The target is a cupin from Turicibacter: MSEQNQFYKLKSLNEAQRVIASNSKFRTVYFKFDVGRGLPKHSHNGYATIYVIKGEIGMSFSDGQSYELLTGDFLSFDARVEHDVLATLESEILVTISESLD

The starting binder is a nanobody, numbered sequentially along its chain: QVQLVESGGGLAQAGGSLRLSCAASGRISSIQYMAWFRQPPGKEREFVAAGGWSTDVTYYADSVKGRFTISRDNAKNTVYLQMNSLKPEDTAVYYCAALVPDGGYSPFYTLYWGQGTQVTVSS

Computed backbone of the complex, before any changes:
Amino acid sequence: MSEQNQFYKLKSLNEAQRVIASNSKFRTVYFKFDVGRGLPKHSHNGYATIYVIKGEIGMSFSDGQSYELLTGDFLSFDARVEHDVLATLESEILVTISESLD
Amino acid sequence: QVQLVESGGGLAQAGGSLRLSCAASGRISSIQYMAWFRQPPGKEREFVAAGGWSTDVTYYADSVKGRFTISRDNAKNTVYLQMNSLKPEDTAVYYCAALVPDGGYSPFYTLYWGQGTQVTVSS
């Protein structure tokens, strides 16, 4: 049987976090952060993207790289490198992460 | 379980400088970022600056970039906010915050707050 398509109106979500796609290859999570919130330092055995729907976030990586992402910005990265996300404005983001490479 | 004490607030003239300090105690090894927020009269609390506790990463609000600098003294567990080229719009209560990972309960930070220090910039 084919997997069923899933449709979301993201503007209708009233949650701080929601898994909006999950399958054998990847997972996409919606996050809403008040300023000063975010995703503390972590890693995942896979590759990821972040898209900023609205707001401003800082991302820092354990290899010394850092990025300021604004509304509409997109970053593709190796999630195996430890990283964190800090909202410097109220923000909404989409994070897609691959399944574990092992 | 992080305690924060701000100091260094006061009155300054436009174009002047002030340096705020925030001393941290308690479970300080769990801190990932130290941050400064401010609450202008009649407005909501807003982000000013953040610096990594054990890294050199810094972030600044657009309104203070180039004028304010966050730094730390590791020996004193103290974070500073150097405020140069002050403007009347910088008038606010300034709060230090410690951002601590929520220990696996959620992917979010827990914020610990100081009591605040008043900064007043006259024209």
């Amino acid at each position: 049987m084919s997997e069923q398509n899933q449709f979301y109106k993201l503007k209708s979500l009233n949650e701080a976090q929601r898994v909006i796609a999950s399958n054998s290859k990847f997972r996409t999570v919606y996050f809403k952060f008040d300023v000063g919130r975010g995703l503390p330092k972590h890693s995942h055995n896979g590759y990821a993207t972040i898209y900023v729907i609205k707001g401003e976030i800082g991302m820092s990586f354990s290899d010394g790289q850092s990025y300021e992402l604004l509304t509409g910005d997109f970053l593709s990265f190796d999630a195996r490198v430890e990283h964190d996300v800090l909202a410097t404005l109220e923000s909404e983001i989409l994070v897609t992460i691959s399944e574990s490479l092992d | 379980q992080v305690q924060l004490v701000e100091s260094g607030g006061g009155l300054a003239q436009a174009g002047g400088s002030l340096r705020l300090s925030c001393a941290a105690s308690g479970r300080i090894s769990s801190i990932q970022y130290m941050a400064w927020f401010r609450q202008p009269p009649g407005k909501e609390r807003e982000f000013v600056a953040a610096g990594g506790w054990s890294t050199d990463v810094t972030y600044y609000a657009d309104s203070v970039k180039g004028r304010f600098t966050i730094s730390r003294d590791n020996a004193k567990n103290t974070v500073y906010l150097q405020m140069n080229s002050l403007k009347p719009e910088d008038t606010a209560v300034y709060y230090c915050a410690a951002l601590v990972p929520d220990g696996g309960y959620s992917p979010f930070y827990t914020l610990y707050w100081g009591q605040g220090t008043q900064v007043t910039v006259s024209s």

All structures and outcomes here are computed, not measured in an experiment.

The binder's CDR2 residue V57 rests against target S60, while its Y59 lies across target G58, E68 and L86 and hydrogen-bonds to the backbone of M59 and S60. Does V57H+Y59L make a better binder? No, a poorer one is predicted. H57 still meets S60, but L59 loses E68 and the hydrogen bonds, which may explain the drop.

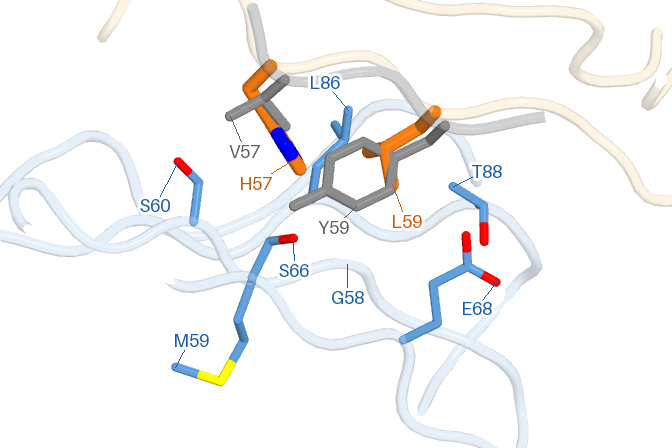
V57H+Y59L near target S60, E68 and L86, with old side chains gray, new ones orange and target residues blue. Throughout, dashed lines are the polar contacts of just the one model drawn; the text counts only contacts that most of the models share.

Does A50T+T110I weaken binding? The binder's A50 (CDR2) only grazes target L86, and its T110 (CDR3) grazes target R37. The prediction is yes, severely. No reliable bound arrangement emerges, so neither edit can be singled out.

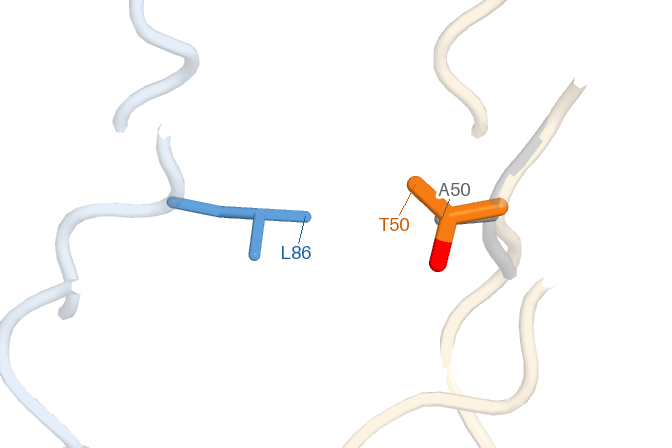
A50T beside target L86.

In CDR3, the binder's Y109 covers the target stretch R37, G38, L39 and P40, and its backbone hydrogen-bonds to R37. How would binding shift with Y109Q? It is predicted to weaken sharply. Glutamine keeps the backbone bond but loses the packing, suggesting that the broad ring matters.

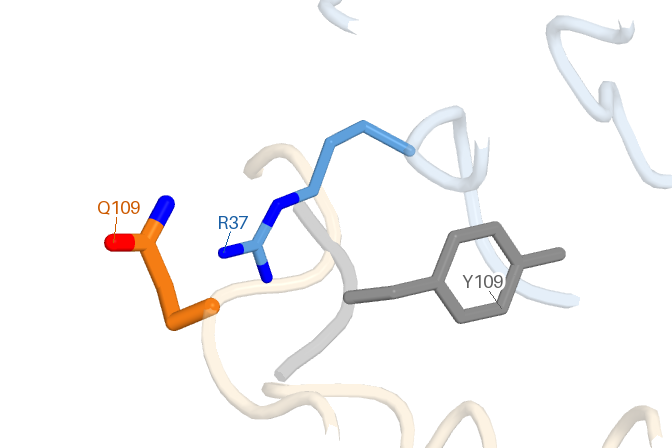
Y109Q beside target R37, with the old binder overlaid on the new pose.

How is binding affected by Y109K, which replaces that same ring with lysine? Very negatively, in the model. The backbone bond survives, but the side chain settles only against target P40. A thin, flexible chain seems a poor substitute for a flat surface.

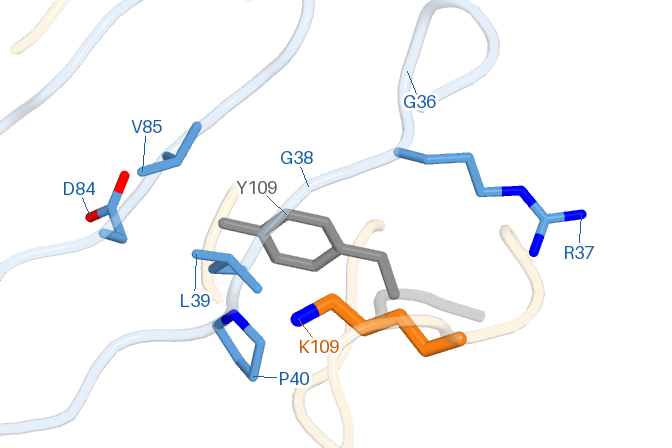
Y109K along target residues G36 to P40.

The binder's T110 just brushes target R37. If it carried T110Y, would binding get stronger? No, it is expected to weaken. Tyrosine makes no firmer contact, while binder L99 loses target L86 and binder L111 loses target G36. The added bulk may unsettle CDR3.

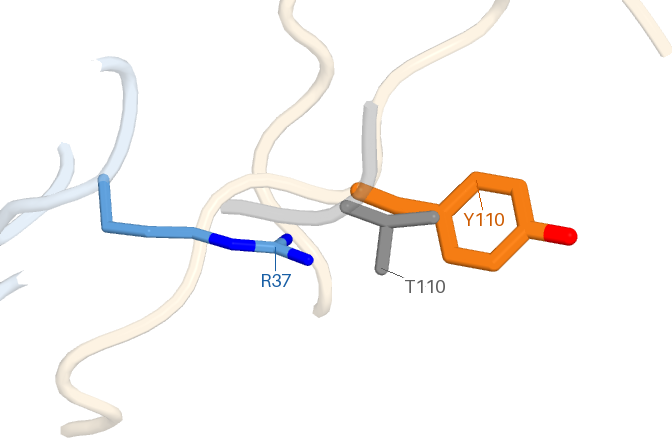
T110Y beside target R37.

Might F108H+Y109T bind more poorly? The binder's F108 sits against target F31 and F33, next to Y109 on its stretch of target. Yes, poorer binding is expected. H108 only skims target G38 and P40, and T109 retains just the backbone bond. Lost packing is the likely cost.

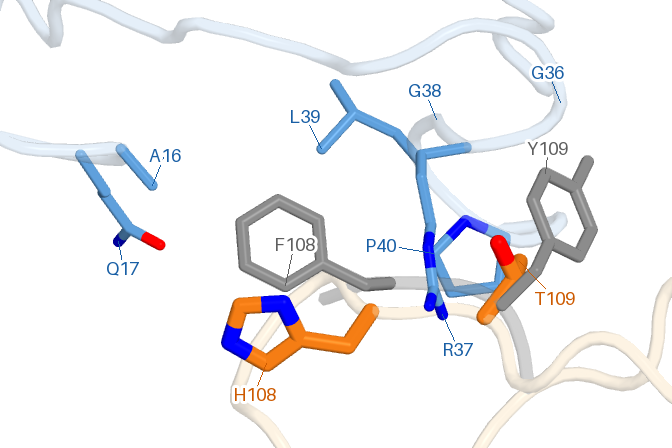
F108H+Y109T near target Q17 and residues G36 to P40.

Y59M replaces the binder's ring over target G58, E68 and L86. Is this version better than the parent, the best design so far? No, it is predicted to be much poorer, with no dependable placement on the target. Hydrophobicity alone apparently cannot replace tyrosine here.

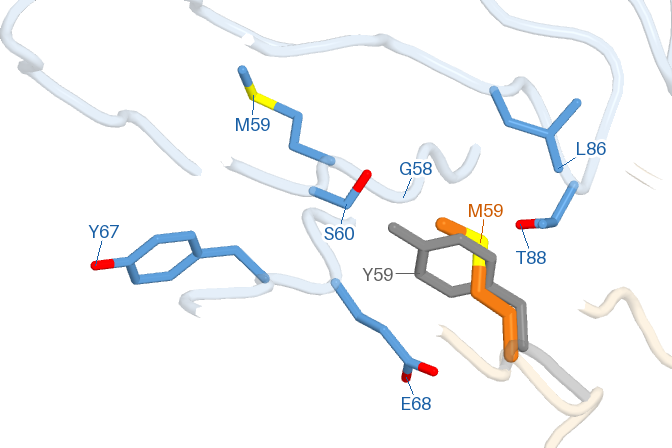
Y59M near target G58, E68 and L86.

In CDR3, the binder's L99 contacts target G36 and L86, and its P107 contacts target L39. Does L99I+P107Y weaken binding? No, it strengthens predicted binding, and this becomes the parent. I99 keeps only L86, Y107 merely grazes target R37, and binder Q32 loses target K41. These contacts do not explain the gain.

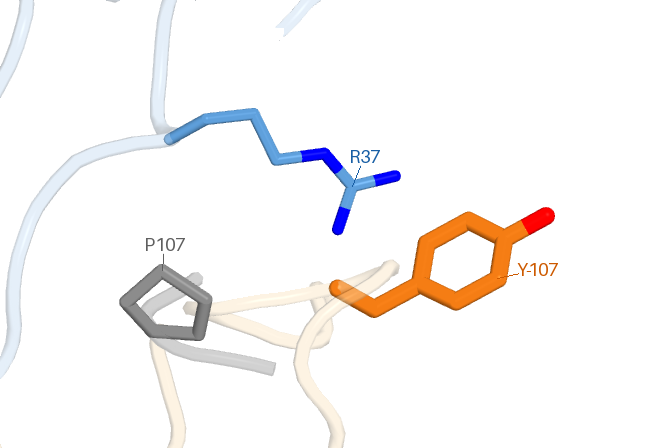
P107Y beside target R37, with the old binder overlaid on the new pose.

The binder's Q32, in CDR1, now hydrogen-bonds to target D84. How would binding shift with Q32E? It is predicted to strengthen, and the edit is kept. E32 nestles against target P40 and K41 and hydrogen-bonds to the K41 backbone, while binder Y109 gains a backbone bond with target G38. These gains seem to outweigh placing a negative charge near D84.

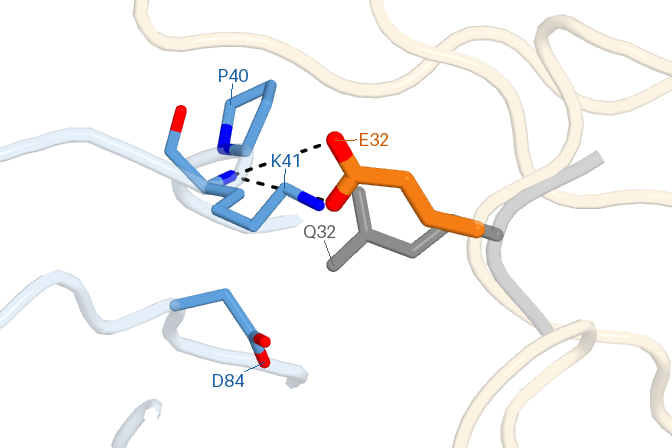
Q32E among target P40, K41 and D84.

How is binding affected by Y105N+F108D? In the parent's CDR3, Y105 has no lasting target contact, and F108 leans on target Q17 and F33. The predicted effect is positive, and both edits carry forward. N105 stays uninvolved, while D108 keeps F33, forms a salt bridge with target R37 and hydrogen-bonds to the G38 backbone. Charge pairing is a plausible reason, though the edits are not tested separately.

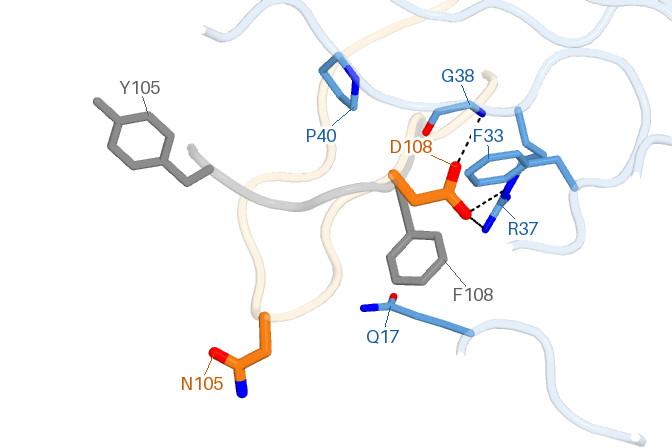
Y105N+F108D near target F33, R37 and G38.

The binder's Y109 now reaches target L86 as well as R37 through P40. If this parent carried Y109Q, would binding get stronger? No, it is predicted to weaken. Glutamine touches R37, G38 and P40 but misses L39 and L86, and binder I99 and D108 lose packing too. The ring may help seat its neighbours.

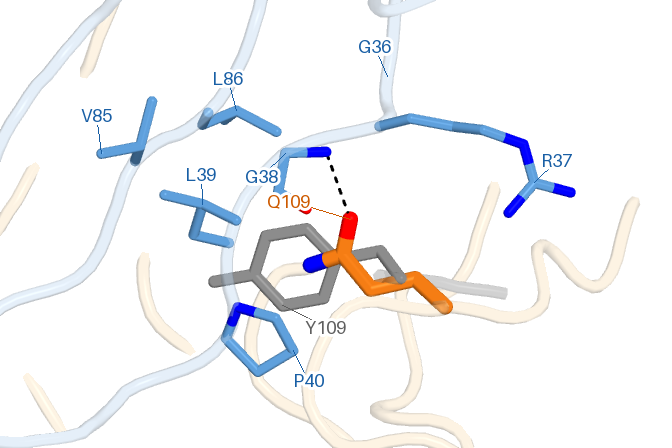
Y109Q near target R37, G38, P40 and L86.

Might A50M, enlarging the binder alanine that skims target L86, bind more poorly? Yes, much poorer binding is expected. Methionine does press against L86, but binder E32 loses target P40, binder V57 loses target S60, and binder Y59 loses its bond to target M59. The larger side chain probably props the surfaces apart.

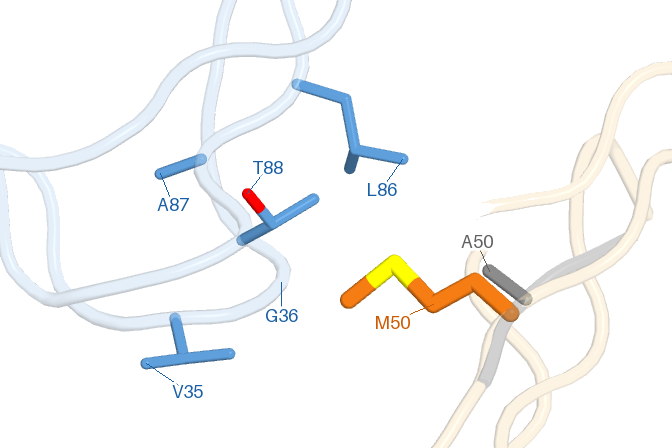
A50M near target V35, L86 and T88.

The binder's Y107 lightly touches target G38, L39 and P40. Does Y107S give a better binder? No, the two are on par in the prediction, and the parent stays. Serine brushes the same residues, so the ring seems to contribute little.

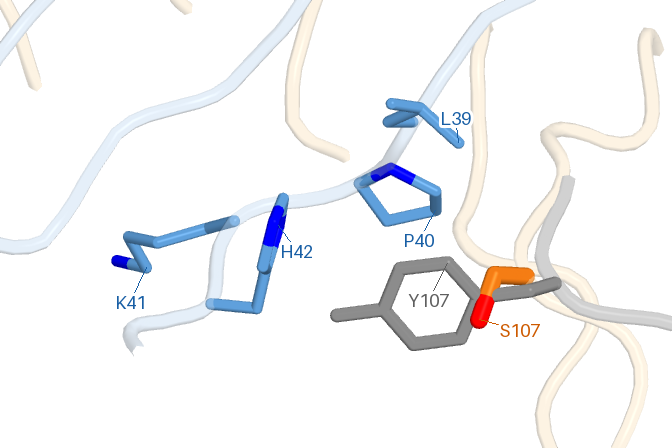
Y107S near target L39, P40 and K41.

Does Y59D+I99V weaken binding? The binder's Y59 spans target G58, E68, L86 and T88 and bonds to the M59 backbone, while its I99 meets L86. Yes, the predicted loss is large, and no trustworthy complex results. Both edits shrink side chains at L86, and aspartate could also repel E68.

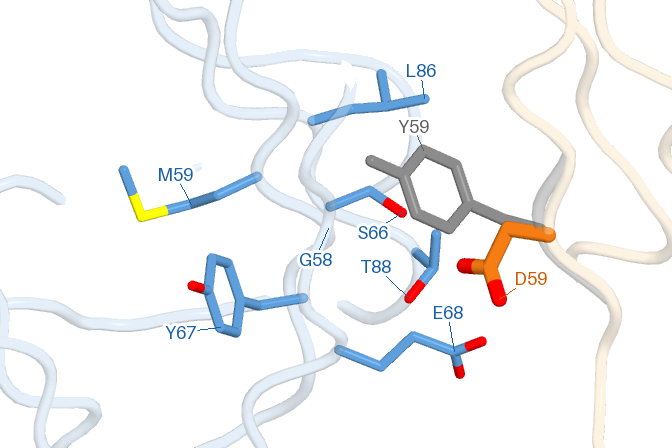
Y59D near target E68 and L86, with the variant overlaid on the parent's pose.

Y59F+D108S alters that same tyrosine and the binder aspartate paired with target R37. How would binding shift? By the prediction, hardly at all, so the parent is retained. F59 lies against target G58, M59, S66 and E68 without the hydrogen bond, and S108 gives up the salt bridge. Unless the edits offset each other, the ring matters more than its hydroxyl, and the salt bridge is dispensable.

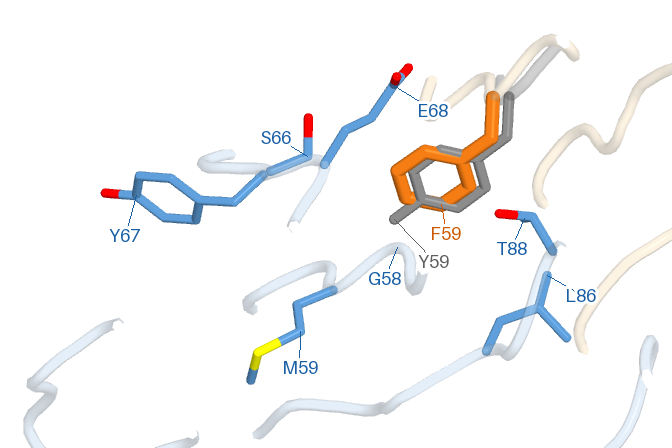
Y59F near target G58, M59, S66 and E68.

In CDR1, the binder's Y33 hydrogen-bonds to target S60 and D84 and rests on D84 and L86, while its CDR3 residue D108 pairs with target R37. How is binding affected by Y33I+D108R? Very negatively, according to the model, which finds no convincing way to dock it. Isoleucine cannot make those hydrogen bonds, and arginine could repel R37. Either might be responsible.

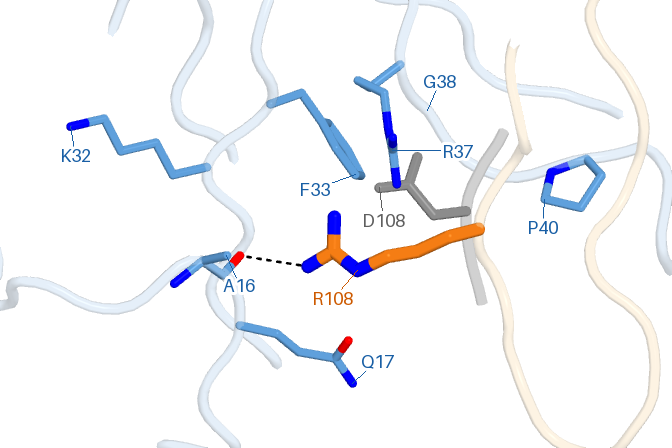
D108R near target F33, R37 and G38.

The binder's P101, in CDR3, sits against target P40, and its Y107 grazes target G38 through P40. With P101E+Y107S, would binding get stronger? No, it is expected to weaken. E101 still meets P40, but binder D108 loses its salt bridge to target R37. Since Y107S alone made little difference, P101E is the likelier cause, perhaps because proline holds the loop in shape.

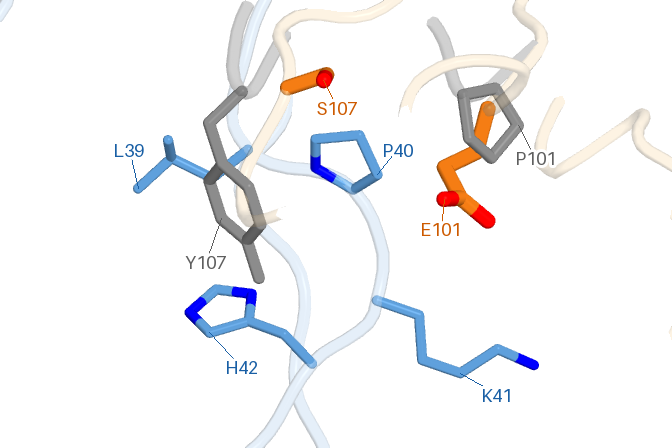
P101E+Y107S near target L39, P40 and K41.

The best design carries Q32E+L99I+Y105N+P107Y+F108D. It is predicted to bind far better than the start, with a confidently modelled interface: QVQLVESGGGLAQAGGSLRLSCAASGRISSIEYMAWFRQPPGKEREFVAAGGWSTDVTYYADSVKGRFTISRDNAKNTVYLQMNSLKPEDTAVYYCAAIVPDGGNSYDYTLYWGQGTQVTVSS

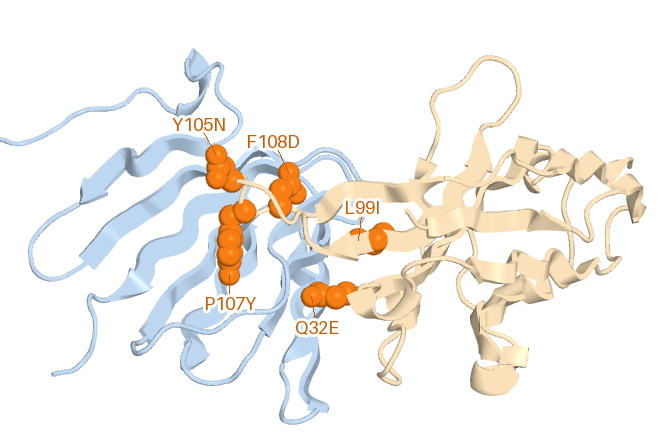
The final complex, with the target pale blue, the binder pale orange and the changed side chains as orange spheres.

For this target, the predictions favor broad aromatic side chains at binder positions 59 and 109. Position 59 covers the target's strands around G58 and E68, and appears to accept phenylalanine as well as tyrosine. At 109, tyrosine lies along target R37 to P40 and reaches L86, and every replacement tried does worse.

Around these, the favored design has glutamate at 32 against the target's P40 and K41, tyrosine at 33 bonding to its S60 and D84, and isoleucine at 99 on its L86. Aspartate at 108 suits target R37, though serine may serve, and position 107 takes either tyrosine or serine. The binder's framework adds contacts that no trial edits: F37 and F47 against target V35, and K65 paired with target E68.

The predictions argue against nonaromatic residues at binder positions 59 and 109, and against extra bulk at 50 or 110. On the weaker evidence of paired edits, they also discourage losing Y33 or P101, or facing target R37 with a positive charge.